# Designing a minibinder against acyl carrier protein

The target is acyl carrier protein from Bacillales.

Target sequence: MVIQSNMSPKAIIDVWEITIPIFAKFNVPITDKALESNVDSEILLGLLAELNTAVGSSSVTCIEGG

Starting binder sequence: PSEAEFILGLSRMYRRWLDAGLAEEGQGIIASLVTRPDARSSREEIARVFERALREEVSSPEARRRLRAEFDVFIRELFGQ

Here is the predicted structure of the unmutated complex.
């Protein structure tokens, strides 16, 4: 997962502008405070899932050597 | 316009609202624009959703004018003018 709960909405949107509407959908204000500090833990998991889906988390590199 | 261009345009519009001190007012408008399945289908439909959200979220005529000004920029960029 590329986007993690210790990141702030402001830092996330600076890298991935397409995430702004996701924060709006979850009623999360764009602040410089970490998500885990400012977002209800019940919605945080769903929020992170949507954020990572939106940025197309291609988590696997090509197979090396092996 | 593509979905990616639509979403990026919304994001840029919101950042302009944030800089102007209207982020709270604009957040509900963005939420309305992204929850509609056909928000990107025509400029008239997008404008209609924006106007409804604007009236619902913002009561100040001055704030509405400022938010609409940035929405007009978004529309012109999205539809090629």

All structures here are predictions, and every binding outcome is computed from them rather than measured.

## Mutant 1

With Leu8→Tyr, Arg12→Tyr and Tyr14→Arg in the binder's first helix, computed binding goes down. Originally, Leu8 and Arg12 graze target Glu17, while Tyr14 rests against target Ile20 and Ile30. The mutant cannot be placed reliably, so its contacts are unknown, but a charged arginine may suit those isoleucines less than an aromatic ring does. The starting design stays.

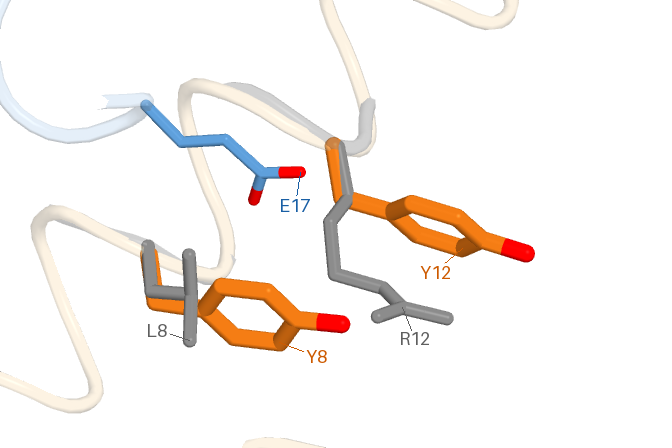
Leu8→Tyr and Arg12→Tyr overlaid on the earlier pose near target Glu17, with old side chains gray, new ones orange and target residues blue. Here and below, any dashes link polar atoms that lie close in one sampled model; the discussion ignores those that don't recur across predictions.

## Mutant 2

Gln27→Trp and Ala31→Val, both in the second helix, raise computed binding. Gln27 offers a hydrogen bond to the backbone of target Val28, whereas tryptophan spreads across target Phe23, Ala24, Val28, Pro29 and Ile30. Valine keeps alanine's contact with target Ala24. Covering this nonpolar patch probably outweighs the loss of both the hydrogen bond and binder Ile30's packing against target Pro21 and Ala24. Both replacements are carried forward.

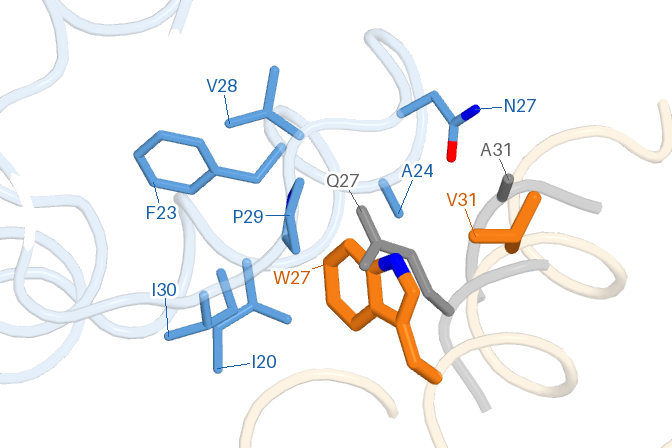
Gln27→Trp and Ala31→Val with target Phe23, Ala24, Val28, Pro29 and Ile30.

## Mutant 3

Trp27→Gln, Arg36→Glu and Pro37→Thr lower computed binding relative to the best design so far and are dropped. Glutamine touches target Ala24 and hydrogen-bonds to target Asn27, but leaves the rest of tryptophan's patch uncovered. Binder Val34 also loses target Ala24 and Lys25. Positions 36 and 37 make no lasting contact before or after, which points to the missing ring as the likely cause.

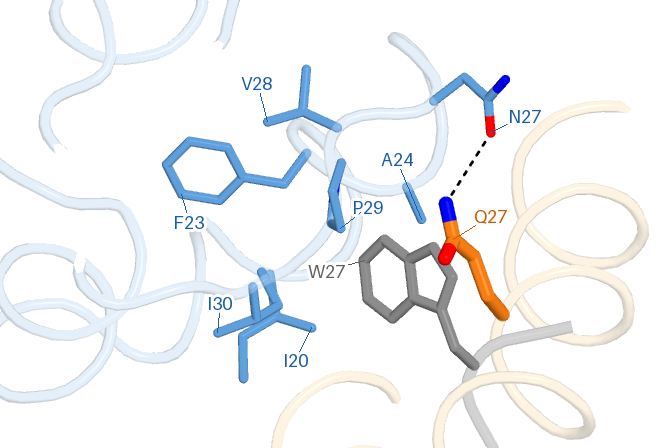
Trp27→Gln with target Phe23, Ala24, Asn27 and Val28.

## Mutant 4

After Leu8→His, Ser11→Lys and Leu18→Ile, computed binding falls, and none is kept. In the best design so far, Leu8 touches target Glu17 and Leu18 brushes target Ile13. Ser11 lies against target Glu17 and Ile20, hydrogen-bonding to the former's backbone. The mutant's pose is uncertain, but lysine may be too long for such a close approach.

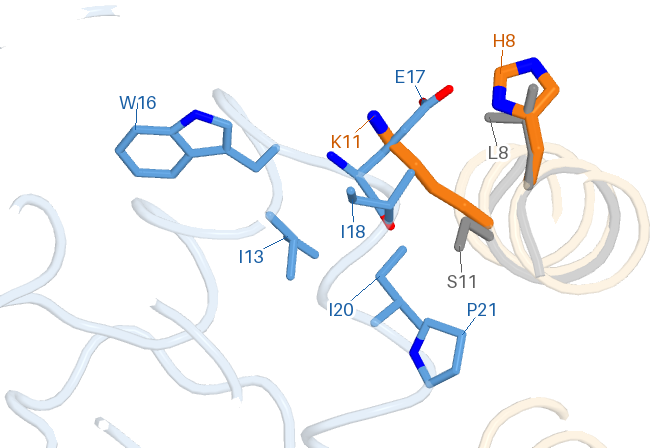
Ser11→Lys and Leu8→His overlaid on the earlier pose near target Glu17, Ile20 and Pro21.

## Mutant 5

Ile7→Thr, Ser11→Ala and Ile30→Phe together send computed binding up. Binder Ile30 hardly reaches target Ala24, while phenylalanine meets target Ile20, Pro21 and Ala24. Ala11 gives up serine's hydrogen bond and nestles against target Ile20 and Pro21, and position 7 still touches that proline. Trp27 also gains a hydrogen bond to target Asn27. Fuller nonpolar packing is a plausible reason, though no single replacement can take the credit. This becomes the best design so far.

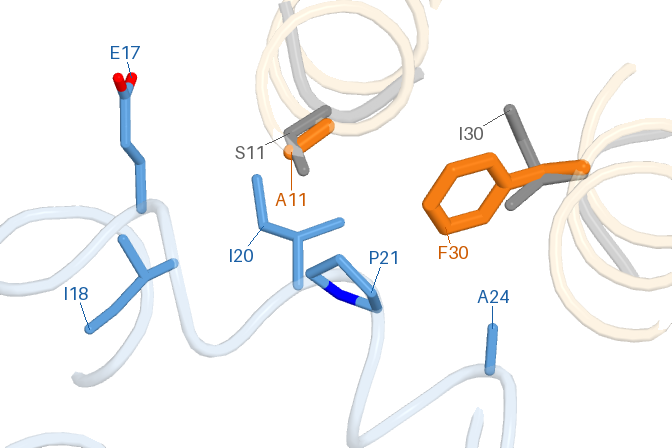
Ser11→Ala and Ile30→Phe with target Glu17, Ile20, Pro21 and Ala24.

## Mutant 6

With Tyr14→Leu, Trp27→Tyr and Phe30→Tyr, computed binding drops sharply, and the mutant is discarded. The original aromatic side chains cover much of the target surface from Ile20 to Ile30. No dependable pose emerges, but smaller residues at 14 and 27 may cover less of it, and a hydroxyl at 30 may be costly to bury.

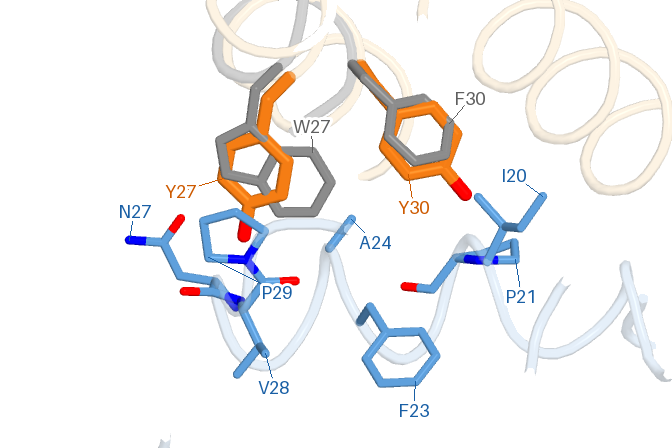
Trp27→Tyr and Phe30→Tyr overlaid on the earlier pose near target Ile20, Pro21, Phe23 and Ala24.

## Mutant 7

Arg12→His, Leu18→Phe and Phe30→Arg take computed binding far down and are not retained. They remove the side chains that form a salt bridge with target Glu17, touch target Lys10 and cover target Ile20, Pro21 and Ala24, respectively. The new arrangement is unresolved, although a charge on that last, nonpolar site is probably unfavorable.

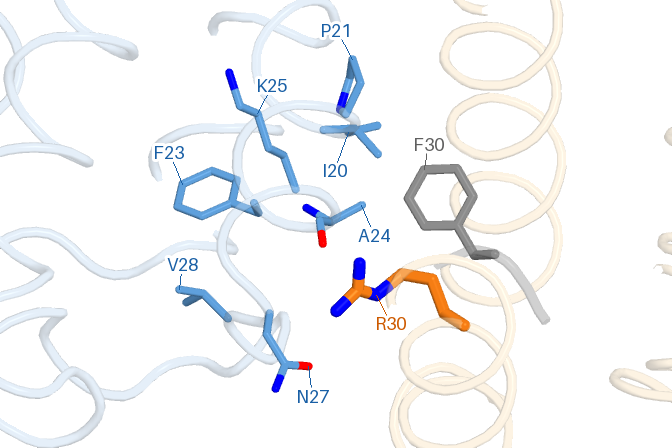
Phe30→Arg with target Ile20, Pro21 and Ala24.

## Mutant 8

Combining Glu3→Ala, Phe30→Asp and Val31→Glu greatly lowers computed binding, so the best design so far stands. Glu3 has no stable target partner, but Phe30 and Val31 both lean on target Ala24. The prediction does not settle on a pose. Carboxylates here would presumably shed water without finding compensating partners.

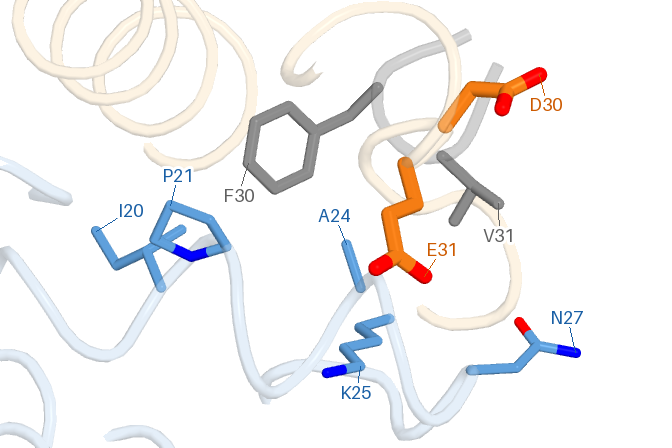
Val31→Glu and Phe30→Asp overlaid on the earlier pose near target Pro21, Ala24 and Lys25.

## Mutant 9

Leu8→Ala, Trp27→Gln and Leu67→Ile produce a steep fall in computed binding and are set aside. Beforehand, Leu8 touches target Glu17, while Leu67 in the fourth helix has no regular contact. Losing tryptophan's broad footprint seems the likeliest cause, though there is no trustworthy pose to confirm it.

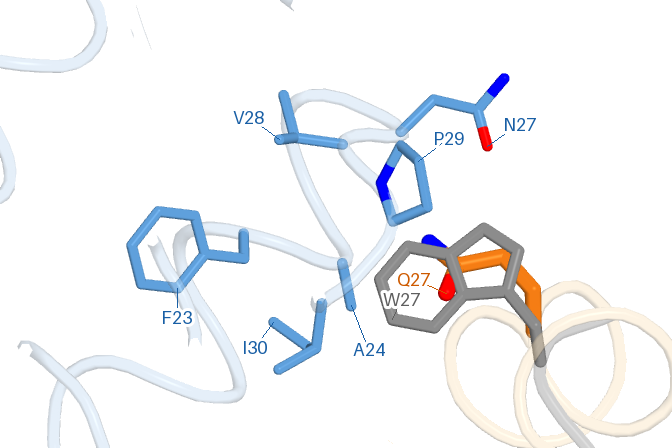
Trp27→Gln with target Phe23, Ala24, Asn27, Val28, Pro29 and Ile30.

## Mutant 10

Under Trp27→Gln and Val31→Ala, computed binding goes down a long way. This reverses mutant 2, removing the ring that spans target Phe23 to Ile30 and shortening the side chain beside target Ala24. The binder is no longer placed with confidence, suggesting that Phe30 cannot make up for the pair. Trp27 and Val31 stay.

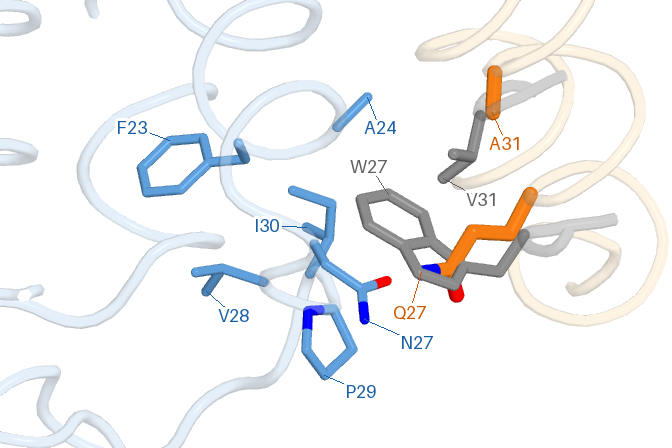
Trp27→Gln and Val31→Ala with target Phe23, Ala24 and Val28.

## Mutant 11

Ala4→Ser, Ala11→Glu and Leu18→Gly cut computed binding heavily and are rejected. Ala4 has no consistent contact, Ala11 fits against target Ile20 and Pro21, and Leu18 meets target Lys10. The new contacts cannot be assigned. Glutamate may crowd alanine's nonpolar site, while glycine removes a side chain and could loosen the helix.

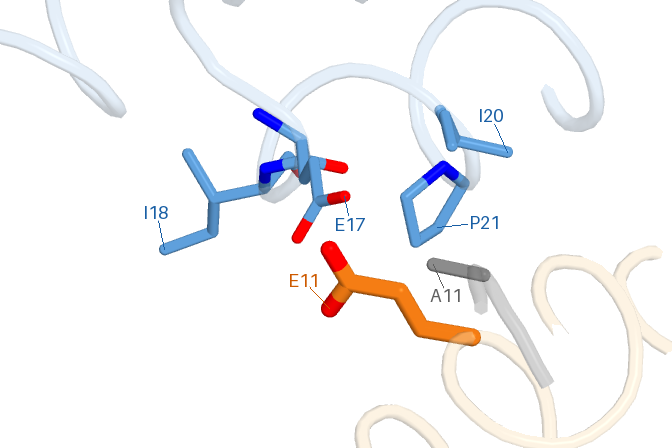
Ala11→Glu with target Glu17, Ile18, Ile20 and Pro21.

## Mutant 12

With Leu18→Tyr and Val31→Ala, computed binding falls steeply. Tyrosine keeps leucine's contact with target Lys10 and adds target Ile30. However, position 31 no longer reaches target Ala24, and Trp27 loses its packing and hydrogen bond with target Asn27. Valine's branched side chain may help seat the second helix. The pair is not carried forward.

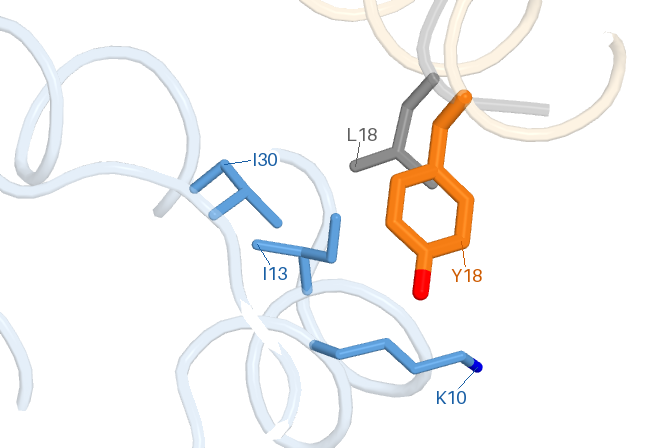
Leu18→Tyr with target Lys10, Ile13 and Ile30.

## Mutant 13

Ala11→Ser, Leu18→Tyr and Trp27→Gln push computed binding far down, leaving the best design so far unchanged. No reliable pose is available. Polar residues replace both the alanine against target Ile20 and Pro21 and the tryptophan on the adjoining patch, so weaker nonpolar packing is a reasonable inference.

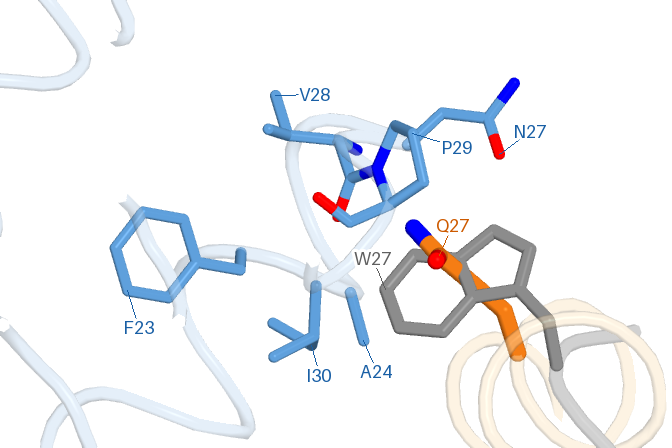
Trp27→Gln with target Phe23, Ala24, Pro29 and Ile30.

## Mutant 14

With Leu18→Tyr, Thr35→Arg and Arg40→Ser, computed binding rises, and all three are kept. Tyr18 again reaches target Ile30 as well as Lys10. Unlike threonine, Arg35 hydrogen-bonds to the backbone of target Lys25, while loop position 40 stays out of contact. These additions may outweigh Ala11's lost contact with target Ile20. Since Tyr18 is acceptable here, its companion replacements probably explain the losses in mutants 12 and 13.

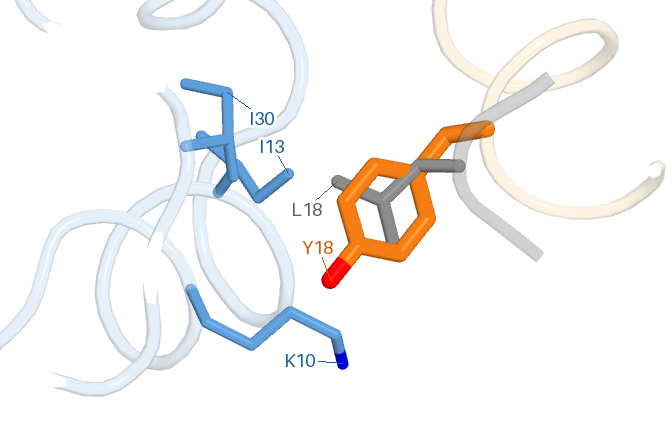
Leu18→Tyr beside target Lys10, Ile13 and Ile30.

## Mutant 15

Leu8→Asp, Phe30→Tyr and Leu78→Ala bring a large decrease in computed binding and are dropped. Tyr30 meets the same target residues as phenylalanine, but Ala11 loses target Pro21 and Trp27 loses target Asn27. The hydroxyl may shift the fit. Alternatively, Asp8, which lacks leucine's light touch on target Ile18, may be repelled by target Glu17. Position 78 has no steady contact in either form.

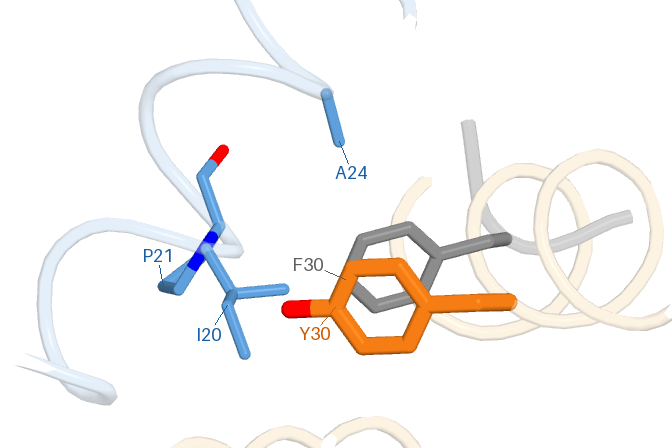
Phe30→Tyr with target Ile20, Pro21 and Ala24.

## Mutant 16

After Ala11→Met, Arg15→Gly and Tyr18→Met, computed binding is much lower, and none is retained. Met11 adds target Ile18 to its contact with Pro21. Glycine relieves arginine's closeness to the like-charged target Lys10, but forfeits a salt bridge with target Asp14 and packing against Ile20. Met18 loses target Lys10 and Ile30, and Trp27 lets go of target Asn27. Together, the losses appear to exceed the gains.

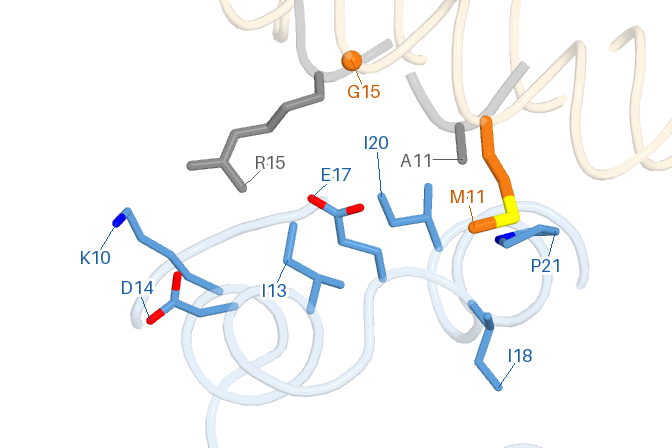
Ala11→Met and Arg15→Gly with target Lys10, Asp14, Ile18, Ile20 and Pro21.

## Mutant 17

Pro37→Thr in a loop and Val73→Arg in the fourth helix move computed binding up, and both are kept. Neither position holds a contact with the target before or after. Thr7 newly touches target Ile18, but the contacts do not really explain the gain.

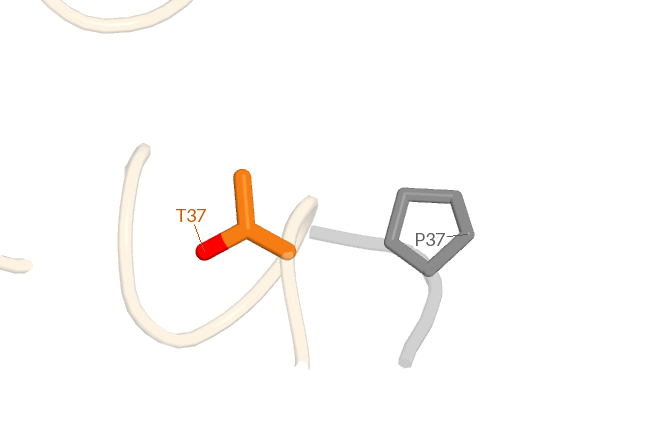
Pro37→Thr with the old binder overlaid on the new pose and no target residue near enough to draw.

## What this target wants from a binder

Mutant 17 is the best design overall, with a confidently modelled interface and computed binding far above the start. It carries Ile7→Thr, Ser11→Ala, Leu18→Tyr, Gln27→Trp, Ile30→Phe, Ala31→Val, Thr35→Arg, Pro37→Thr, Arg40→Ser and Val73→Arg.

Final sequence: PSEAEFTLGLARMYRRWYDAGLAEEGWGIFVSLVRRTDASSSREEIARVFERALREEVSSPEARRRLRAEFDRFIRELFGQ

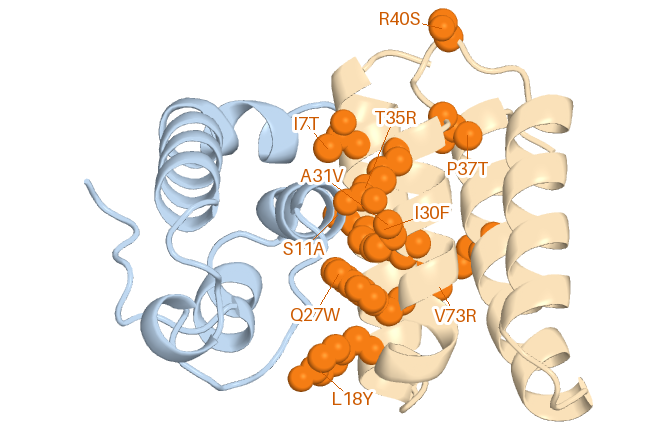
The final complex, with the target pale blue, the binder pale orange and side chains that differ from the start as orange spheres.

The predictions favor broad nonpolar coverage of the target from Ile20 to Ile30. On the binder's second helix, that means tryptophan at 27, phenylalanine at 30 and valines at 31 and 34, all gathered around target Ala24. On the first helix, they favor a small residue at 11 against target Ile20 and Pro21, with tyrosines at 14 and 18 reaching target Ile20 and Ile30, respectively. Around this core, binder Arg12 and Arg15 pair with target Glu17 and Asp14, and binder Arg35 reaches the backbone of target Lys25.

Because replacements come in groups, individual preferences remain inferences. Still, the predictions argue against shrinking binder positions 27 or 31, putting a charge or hydroxyl at 30, and placing a long or charged side chain at 11.